# Antibody variants against an Actinomycetes DUF4242 domain-containing protein

Target, the DUF4242 domain-containing protein from Actinomycetes: MPRMVITHDVVEIERWLKGKDERAAALGAVGSDVTDFVAADGSTRIAVSATIHDRAALQALIDAPPPEVLAQMESHGVVPPLTVYVEQ

Starting Fv, with heavy chain (HC) and light chain (LC) each numbered sequentially: VH: EVQLVQSGAEVKKPGASVKVSCKASGYTFTIGIIHWVRQAPGQGLEWIGGISADWGMGFYRRKFQGRVTMTADTSTSTVYMELSSLRSEDTAVYYCARMNYPPEYPDDYWGQGTLVTVSS VL: DVQVTQSPSSLSASVGDRVTITCRSSQSVEDSKGNHDLSWYLHKPGKAPQLLIYEYDNLFSGVPDRFSGSGSGTDFTLTISSLQPEDFATYYCQQYDLLLSTFGQGTKVEIK

Modelled complex:
């Protein structure tokens, strides 16, 4: 099962880190092993990794994110753009 | 209902850049991914990449990494594809498309195509 | 990257013929539930591509039922049961692989 890494900026590191359990719950059966990373240089850039179990469900989530997912991103202080890395 | 309208044909010299626009109407354009596909003369369809305005994410075929950038302007419901360091091999018709995939019913909406000609 | 190879590259056929086109992926992209993210498109000069089949065997709305898709693993087939004059076109399979899409090189169906 492939892993993914997503990087982006956040408004505030502490606010984003508090959202880990919500993000893991929202991912649900689509993925697991959600792990947060912060930039070592003290910037507000972050990374999150996860193992993906359902490619079709992930694609559907990307295609048409539910309003509650978009609200969660705002609540956690996510600042687009996102960059996506996929395990080879 | 859902329409994708692209900017007009362009003629460019090698080494230049081109920026093609794709304006969506009929739905909020934040409800999916806009893909870019091209066809060079005598060649097949080639997927370049896609952009999600909802997530602020671009995904690109490795071949185009470093030369392509996709952006969105939600205020005008428009996505852009910019291709730099143009070569004659980049001469093609460029399409934007909305191609959502299951579990929902798929979309099949395509722009009219934009001819980009790269000549010395 | 996943590579997708179509066979044949071209064929000549008459109206009424049964036509089969195959698509082979370099890797299986079957999800954990056995679904395959493979589509078939029709493309005519001067027009945008048109979706025929999605999720390897589902007929898109408005597409005539003479078109069908089948397959499993890495091997997929588009079948036209009785070729019509409007079916002379180039056909492409397209596979999604986790955020990336790949088209086959195409199969041109020509009038005999």
């Amino acid at each position: 099962m492939p892993r993914m890494v997503i990087t982006h900026d956040v408004v505030e590191i502490e606010r984003w880190l508090k959202g880990k359990d919500e993000r893991a719950a929202a991912l649900g059966a689509v993925g697991s092993d959600v792990t947060d990373f912060v930039a070592a240089d003290g910037s507000t850039r972050i990374a999150v990794s996860a193992t993906i179990h359902d490619r079709a469900a992930l694609q559907a989530l990307i295609d048409a994110p539910p309003p509650e997912v978009l609200a969660q991103m705002e609540s956690h202080g996510v600042v687009p753009p996102l960059t996506v890395y996929v395990e080879q | 209902e859902v329409q994708l309208v692209q900017s007009g044909a362009e003629v460019k010299k090698p080494g230049a850049s081109v920026k093609v626009s794709c304006k969506a109407s009929g739905y909020t354009f934040t409800i999916g991914i806009i893909h870019w596909v091209r066809q060079a003369p005598g060649q097949g369809l080639e997927w370049i990449g896609g952009i999600s305005a909802d997530w602020g994410m671009g995904f690109y075929r490795r071949k185009f990494q470093g030369r392509v950038t996709m952006t969105a302007d939600t205020s005008t419901s428009t996505v852009y594809m910019e291709l730099s360091s143009l070569r004659s091999e980049d001469t093609a018709v460029y399409y934007c498309a909305r191609m959502n995939y299951p579990p929902e019913y798929p979309d099949d909406y395509w722009g009219q195509g934009t001819l980009v000609t790269v000549s010395s | 990257d996943v590579q997708v190879t179509q066979s044949p590259s071209s064929l000549s056929a008459s109206v009424g013929d049964r036509v089969t086109i195959t698509c082979r992926s370099s890797q299986s992209v079957e999800d954990s539930k056995g679904n395959h993210d493979l589509s078939w498109y029709l493309h005519k000069p001067g027009k945008a591509p048109q979706l025929l089949i999605y999720e390897y065997d589902n007929l898109f709305s408005g597409v005539p039922d003479r078109f069908s898709g089948s397959g499993s693993g890495t091997d997929f087939t588009l079948t036209i049961s009785s070729l019509q004059p409007e079916d002379f076109a180039t056909y492409y399979c397209q596979q999604y692989d986790l955020l990336l899409s790949t088209f086959g090189q195409g199969t041109k169906v020509e009038i005999k």

All structures and outcomes here were predicted computationally, and none was tested in an experiment.

## The loops around target I62 and D63

Candidate 1 combined HC I31->V and HC N100->P. HC I31 had no stable target contact, while HC N100 rested against target D63. The ranking was essentially unchanged, and the starting design remained the incumbent. HC V31 reached target A64 and HC P100 let go of target D63, so the changes may have offset each other.

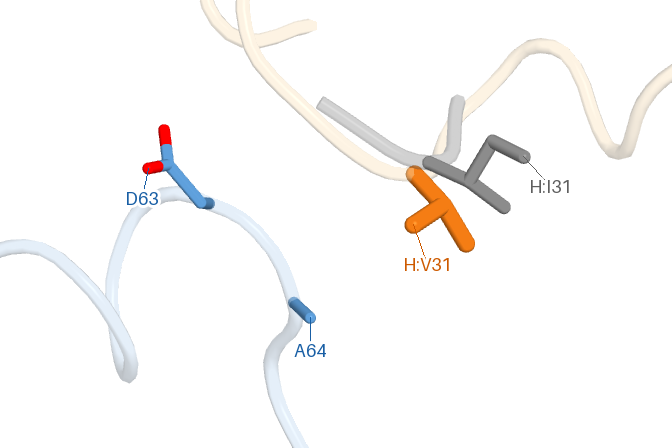
HC I31->V beside target D63 and A64, with the old side chain gray, the new one orange and target residues blue. The close-ups each come from a single predicted structure, whose polar contacts are dashed; the text follows the consensus of the predictions, so the two can differ.

Candidate 2 carried HC I33->W and LC L98->D. HC I33 had lain against target I62 and D63, and LC L98 against target P2, R55 and V86. The pair ranked worse. LC D98 formed a salt bridge with target R55 and a backbone hydrogen bond to target Q59, but HC W33 only grazed the old partners. The pose shifted, taking HC M57 and LC L99 off target I62. The new polar bonds probably could not repay the lost hydrophobic packing.

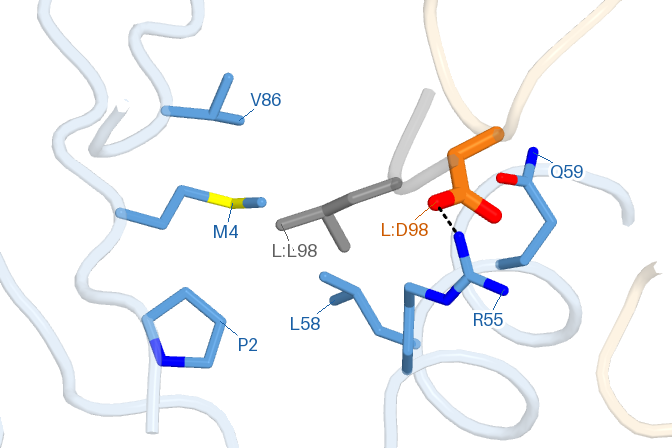
LC L98->D among target P2, R55, Q59 and V86.

Candidate 3 introduced HC S52->I and LC V29->Y, at positions that had only brushed target I62 and R55, respectively. It was predicted to bind more weakly. LC Y29 stayed marginal. HC I52 pressed against target I62, but HC M57 lost that contact, HC W55 left target L61, and HC G56 lost its backbone hydrogen bond with target L82. The branched isoleucine may have crowded its own loop.

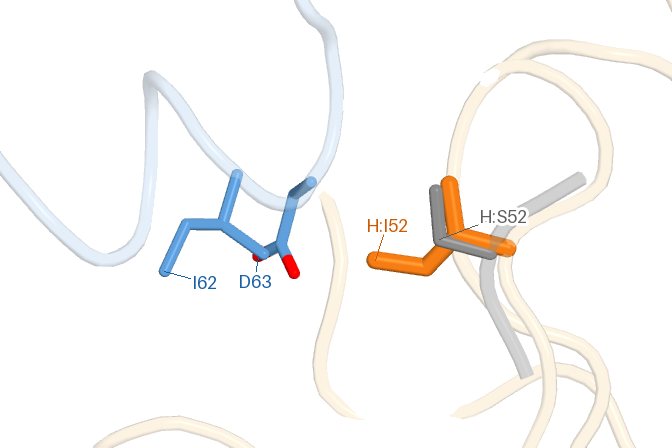
HC S52->I next to target I62 and D63.

Candidate 4 paired HC I31->N, at a position without a lasting contact, with HC S52->W, at the edge of target I62. The result was a large predicted loss. No reliable pose emerged. Together with candidate 3, this suggested little room for bulk at HC 52, although neither mutation there was tested alone.

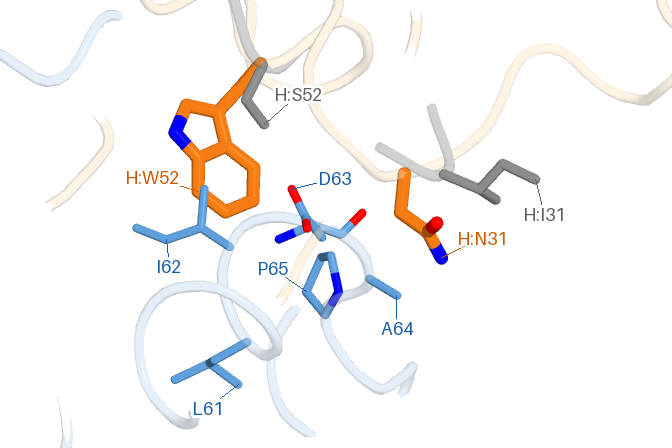
HC S52->W and HC I31->N laid onto the incumbent's pose, near target L61 through P65.

Candidate 5 made HC I33->Y and HC Y101->H. The isoleucine had touched target I62 and D63, and the tyrosine's backbone had hydrogen-bonded to target D63. The calculation strongly disfavored it and could not place the antibody with confidence. As in candidate 2, an aromatic ring at HC 33 may have been too large.

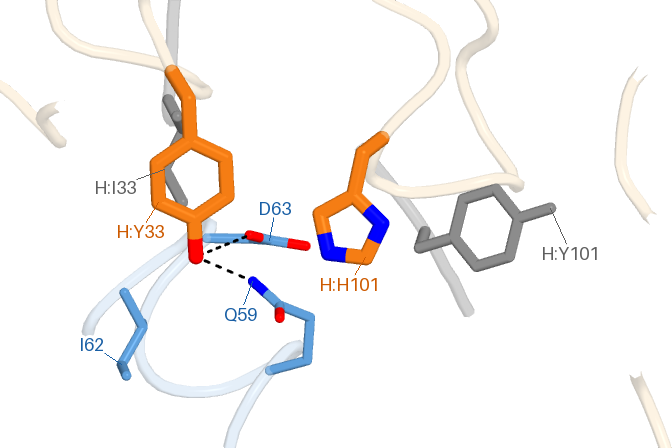
HC I33->Y and HC Y101->H with target Q59, I62 and D63.

## The target's helix and neighboring strand

Candidate 6 brought together HC G32->R, LC D31->K and LC L98->F. HC G32 had skimmed target D63, LC D31 had sat near the like-charged target D54, and LC L98 had contacted target P2, R55 and V86. It ranked about level with the incumbent, which was kept. In a shifted pose, HC R32 made a salt bridge with target D63, LC F98 covered target L58, Q59, I62 and V86, and LC K31 found no partner. Losses may have cancelled these gains, including hydrogen bonds from HC G56 to target L82 and from HC R62 to target Q88.

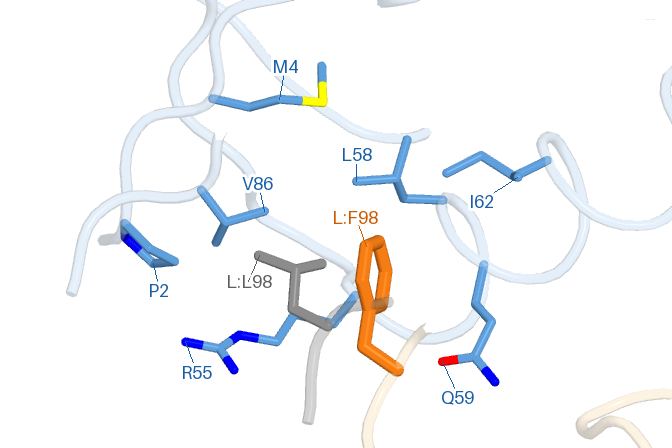
LC L98->F among target R55, L58, Q59, I62 and V86.

Candidate 7 comprised HC I33->A, HC D107->L and LC N35->Y. Of the old residues, only HC I33 had steadily engaged the target, at I62 and D63. Binding was predicted to diminish sharply. Without a trustworthy pose, contacts could not show which mutation was responsible.

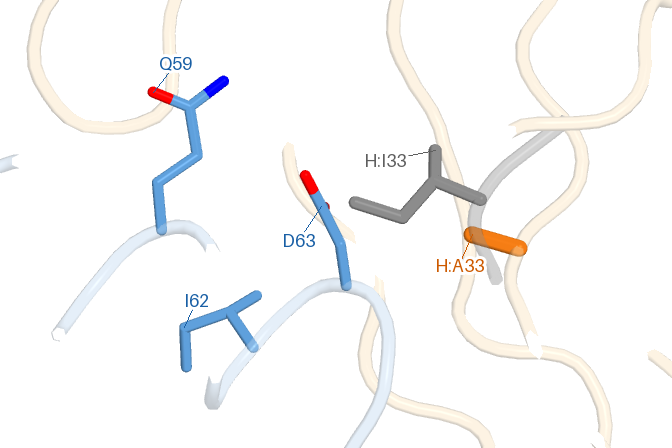
HC I33->A near target Q59, I62 and D63.

Candidate 8 carried HC M57->L and HC P103->V. The methionine had spanned target I62, L82 and V84, while the proline had no regular partner. Neither a gain nor a loss was predicted, so the incumbent stayed. HC L57 kept target L82 and V84 but not I62, HC V103 remained unengaged, and HC R62 lost its bond to target Q88. Another hydrophobic side chain seemed an adequate substitute at HC 57.

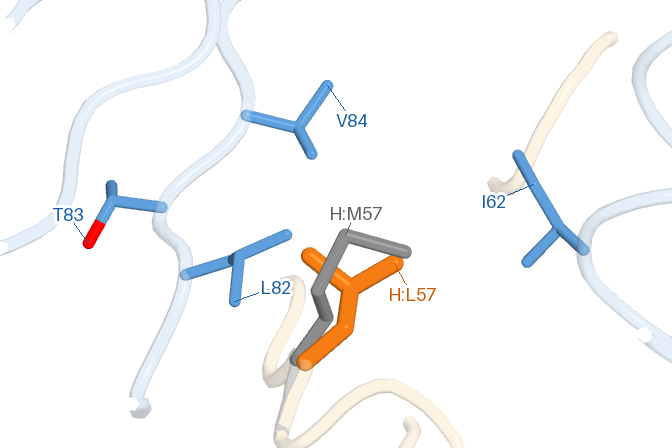
HC M57->L with target I62, L82, T83 and V84.

Candidate 9 changed adjacent residues, LC L98->V and LC L99->K. The first had contacted target P2, R55 and V86, the second target I62 and V84. It ranked far worse. No dependable pose was found, but a charged lysine would plausibly be costly to bury against that nonpolar patch.

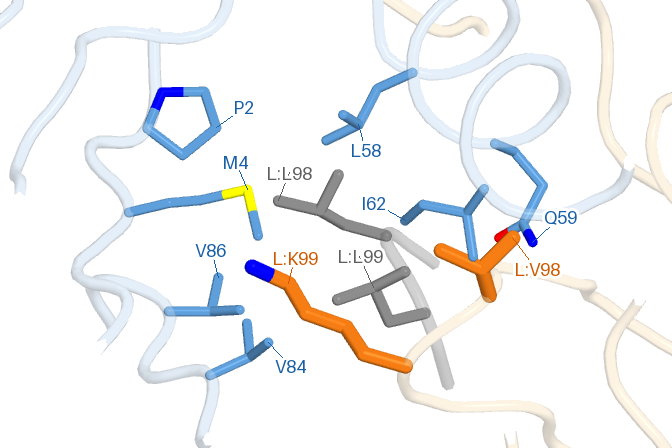
LC L98->V and LC L99->K laid onto the incumbent's pose, near target P2, I62, V84 and V86.

Candidate 10 joined HC N100->S to LC L99->N. HC N100 had leaned on target D63, and LC L99 on target I62 and V84. The calculation disfavored the pair. HC S100 lost contact, and LC N99 only brushed target Q59, I62 and D63, although LC L98 gained a backbone hydrogen bond to target Q59. This again suggested that LC 99 needed a hydrophobic side chain.

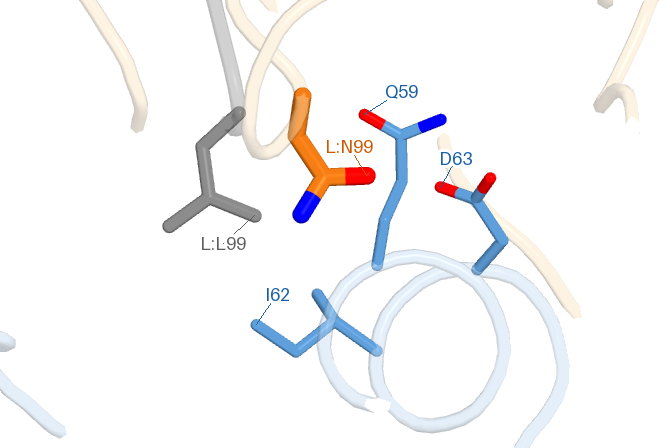
LC L99->N near target Q59, I62 and D63, with the incumbent laid onto the new pose.

## CDR-L1, CDR-H3 and their neighbors

Candidate 11 introduced HC M99->F and LC D37->Y, replacing residues that had no persistent target contact. It was predicted to bind much more tightly and became the incumbent. LC Y37 lay against target R55 and hydrogen-bonded to the backbone of target A56. HC F99 made no steady contact itself, yet HC I33 gained a backbone hydrogen bond to target D63, and HC Y101 settled onto target A60 and D63. The tyrosine may have extended the interface while the phenylalanine braced the heavy-chain loops, but their contributions were not separated.

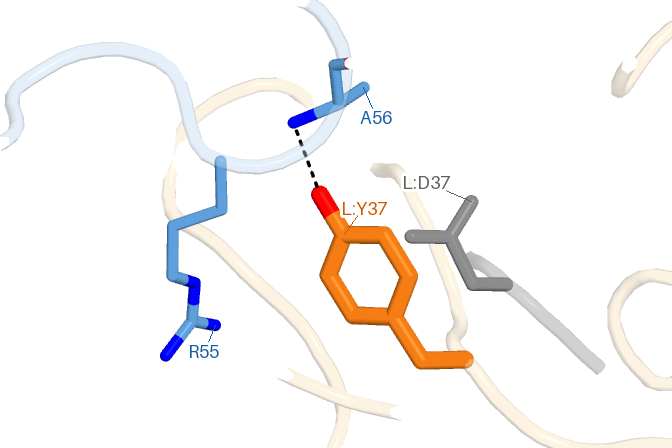
LC D37->Y beside target R55 and A56.

Candidate 12 added HC I33->L, HC Y101->W and LC D31->Y. In the new incumbent, HC I33 had engaged target I62 and D63, HC Y101 target A60, D63 and A64, and LC D31 target R55. A large predicted loss followed. HC W101 kept the same partners, but HC L33 retained only packing against target D63. LC Y31 met target A56, while LC Y37 lost its hold on target R55 and A56, and LC K33 left target D54. The added ring may have displaced its CDR-L1 neighbors.

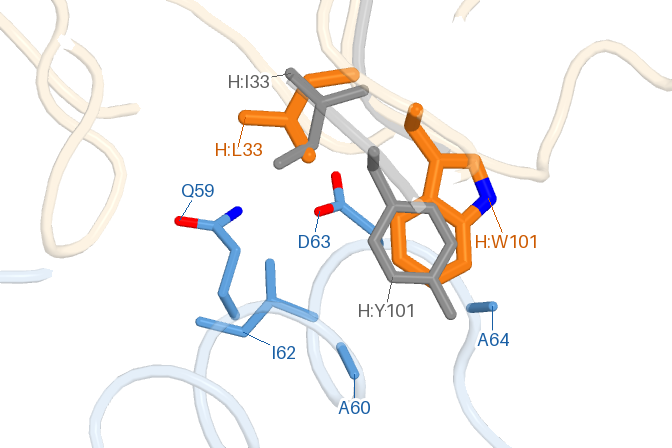
HC Y101->W and HC I33->L with target A60, I62, D63 and A64.

Candidate 13 combined HC G32->N, HC W55->R and LC Y96->W. HC G32 had shared a backbone hydrogen bond with target D63, and LC Y96 had grazed target Q59. HC W55 had nestled among target L61, I62, P65, V69 and M73, hydrogen-bonding to the backbone of the first two. The candidate ranked far below the incumbent. Its pose was unresolved, but putting a charge into the tryptophan's hydrophobic site was a likely cause.

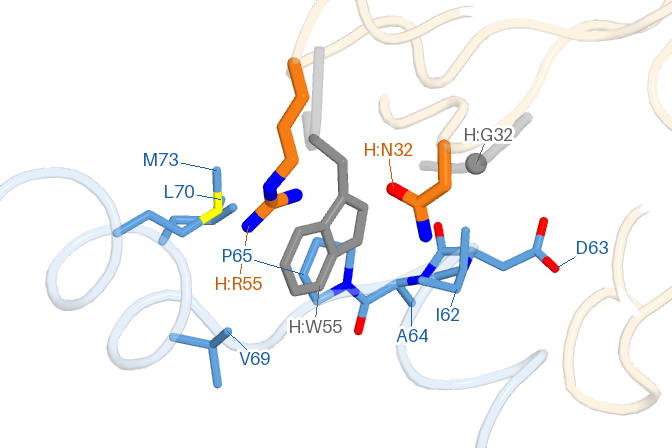
HC W55->R and HC G32->N laid onto the incumbent's pose, near target I62, D63, P65, V69 and M73.

Candidate 14 made HC R98->F and LC L100->I, where neither old residue had consistently touched the target. It was predicted to diminish binding greatly. The new residues made no steady contact either. LC L98 and LC L99 gained packing on target L58 and V84, respectively, but HC I33 lost its backbone bond to target D63, and HC Y101 came off target A60 and D63. The effect was probably indirect, perhaps through the arginine's support of CDR-H3.

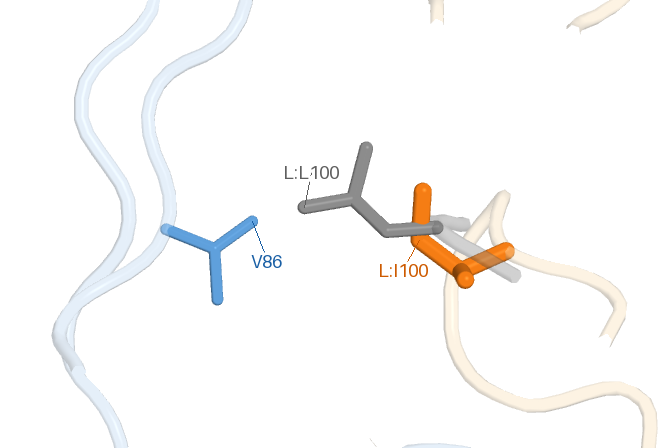
LC L100->I near target V86.

## CDR-H1 and CDR-H2 at the end of the helix

Candidate 15 paired HC F29->R with HC I33->A. HC F29 had no stable contact, whereas HC I33 had packed against target I62 and D63 and bonded to the latter through its backbone. It ranked better and replaced the incumbent. HC R29 found no target partner, but in a shifted pose HC A33 added a backbone-to-backbone hydrogen bond with target D63, and HC S52 bonded to the backbone of target I62 and D63. Bonds from HC W55 to target I62 and HC G56 to target L82 were lost. Alanine may have let the main chains approach more closely. Its different fate in candidate 7 suggested that the accompanying mutations mattered.

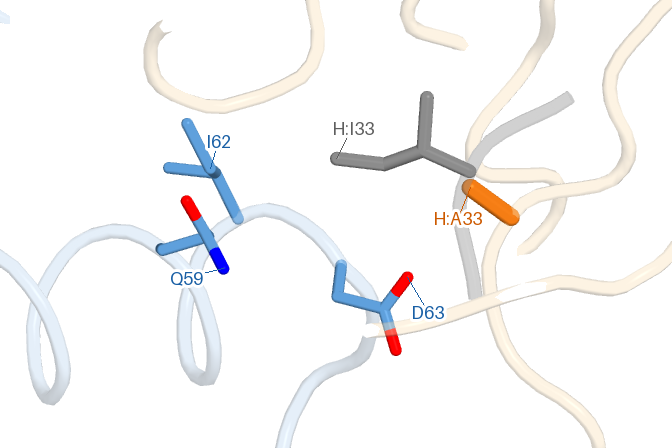
HC I33->A beside target Q59, I62 and D63.

Candidate 16 carried HC H35->T, HC D54->T and the reversion LC Y37->D. HC H35 had lacked a regular partner, HC D54 had touched target P65, and LC Y37 had rested on target R55. The calculation favored it, making it the incumbent. HC T54 reached target L70 as well as P65, HC T35 stayed unengaged, and LC D37 only skimmed target Q59. HC W55 traded target A64 and P65 for I6, while HC S52 gained packing on target I62 and lost its bond to target D63. Threonine plausibly suited the nonpolar patch better than aspartate, and LC Y37 appeared dispensable in this setting.

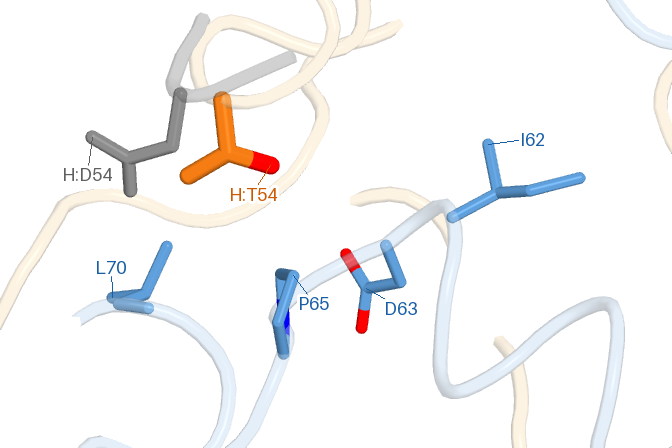
HC D54->T with target I62, D63, P65 and L70.

## The whole interface

Candidate 16 was the best overall, ranking far above the start with a confidently predicted interface. It retained HC F29->R, I33->A, H35->T, D54->T and M99->F, with the light chain back at its starting sequence.

Final design: VH: EVQLVQSGAEVKKPGASVKVSCKASGYTRTIGAITWVRQAPGQGLEWIGGISATWGMGFYRRKFQGRVTMTADTSTSTVYMELSSLRSEDTAVYYCARFNYPPEYPDDYWGQGTLVTVSS VL: DVQVTQSPSSLSASVGDRVTITCRSSQSVEDSKGNHDLSWYLHKPGKAPQLLIYEYDNLFSGVPDRFSGSGSGTDFTLTISSLQPEDFATYYCQQYDLLLSTFGQGTKVEIK

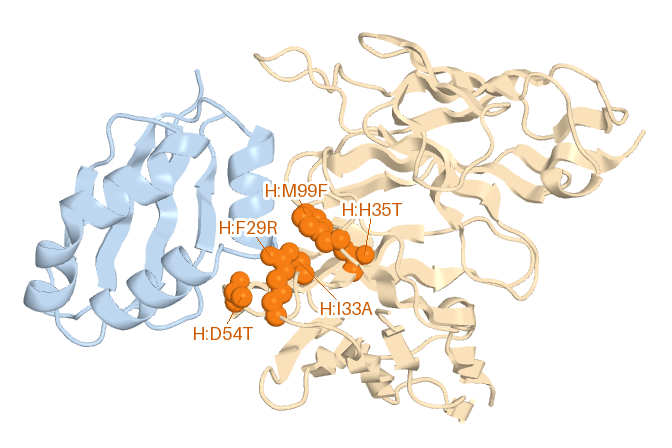
The final complex, with the target pale blue, the binder pale orange and side chains that differ from the start as orange spheres.

The predictions favored hydrophobic cover over target I62 and the nearby strand. In the final model, the large aromatic HC W55 contacted target I6, L61, I62, L82 and V84. HC M57, where leucine had been tolerated, covered target I62, T83 and V84. LC L99 lay on target I62, LC L98 on target L58 and Q59, and the uncharged HC T54 on target P65 and L70.

They also favored small residues at the helix end, where HC A33 and HC S52 hydrogen-bonded to the backbone of target D63 and I62, respectively. The aromatic HC F99 and HC Y101 flanked target Q59. Complementary charges completed the site, pairing HC R98 with target D63, LC K33 with target D54 and LC D97 with target R55.

Disfavored candidates put bulk at HC 33 or HC 52, placed polar or charged side chains at HC 55 or LC 99, or removed HC R98. Because every mutation came with others, these preferences remained inferences about predicted binding.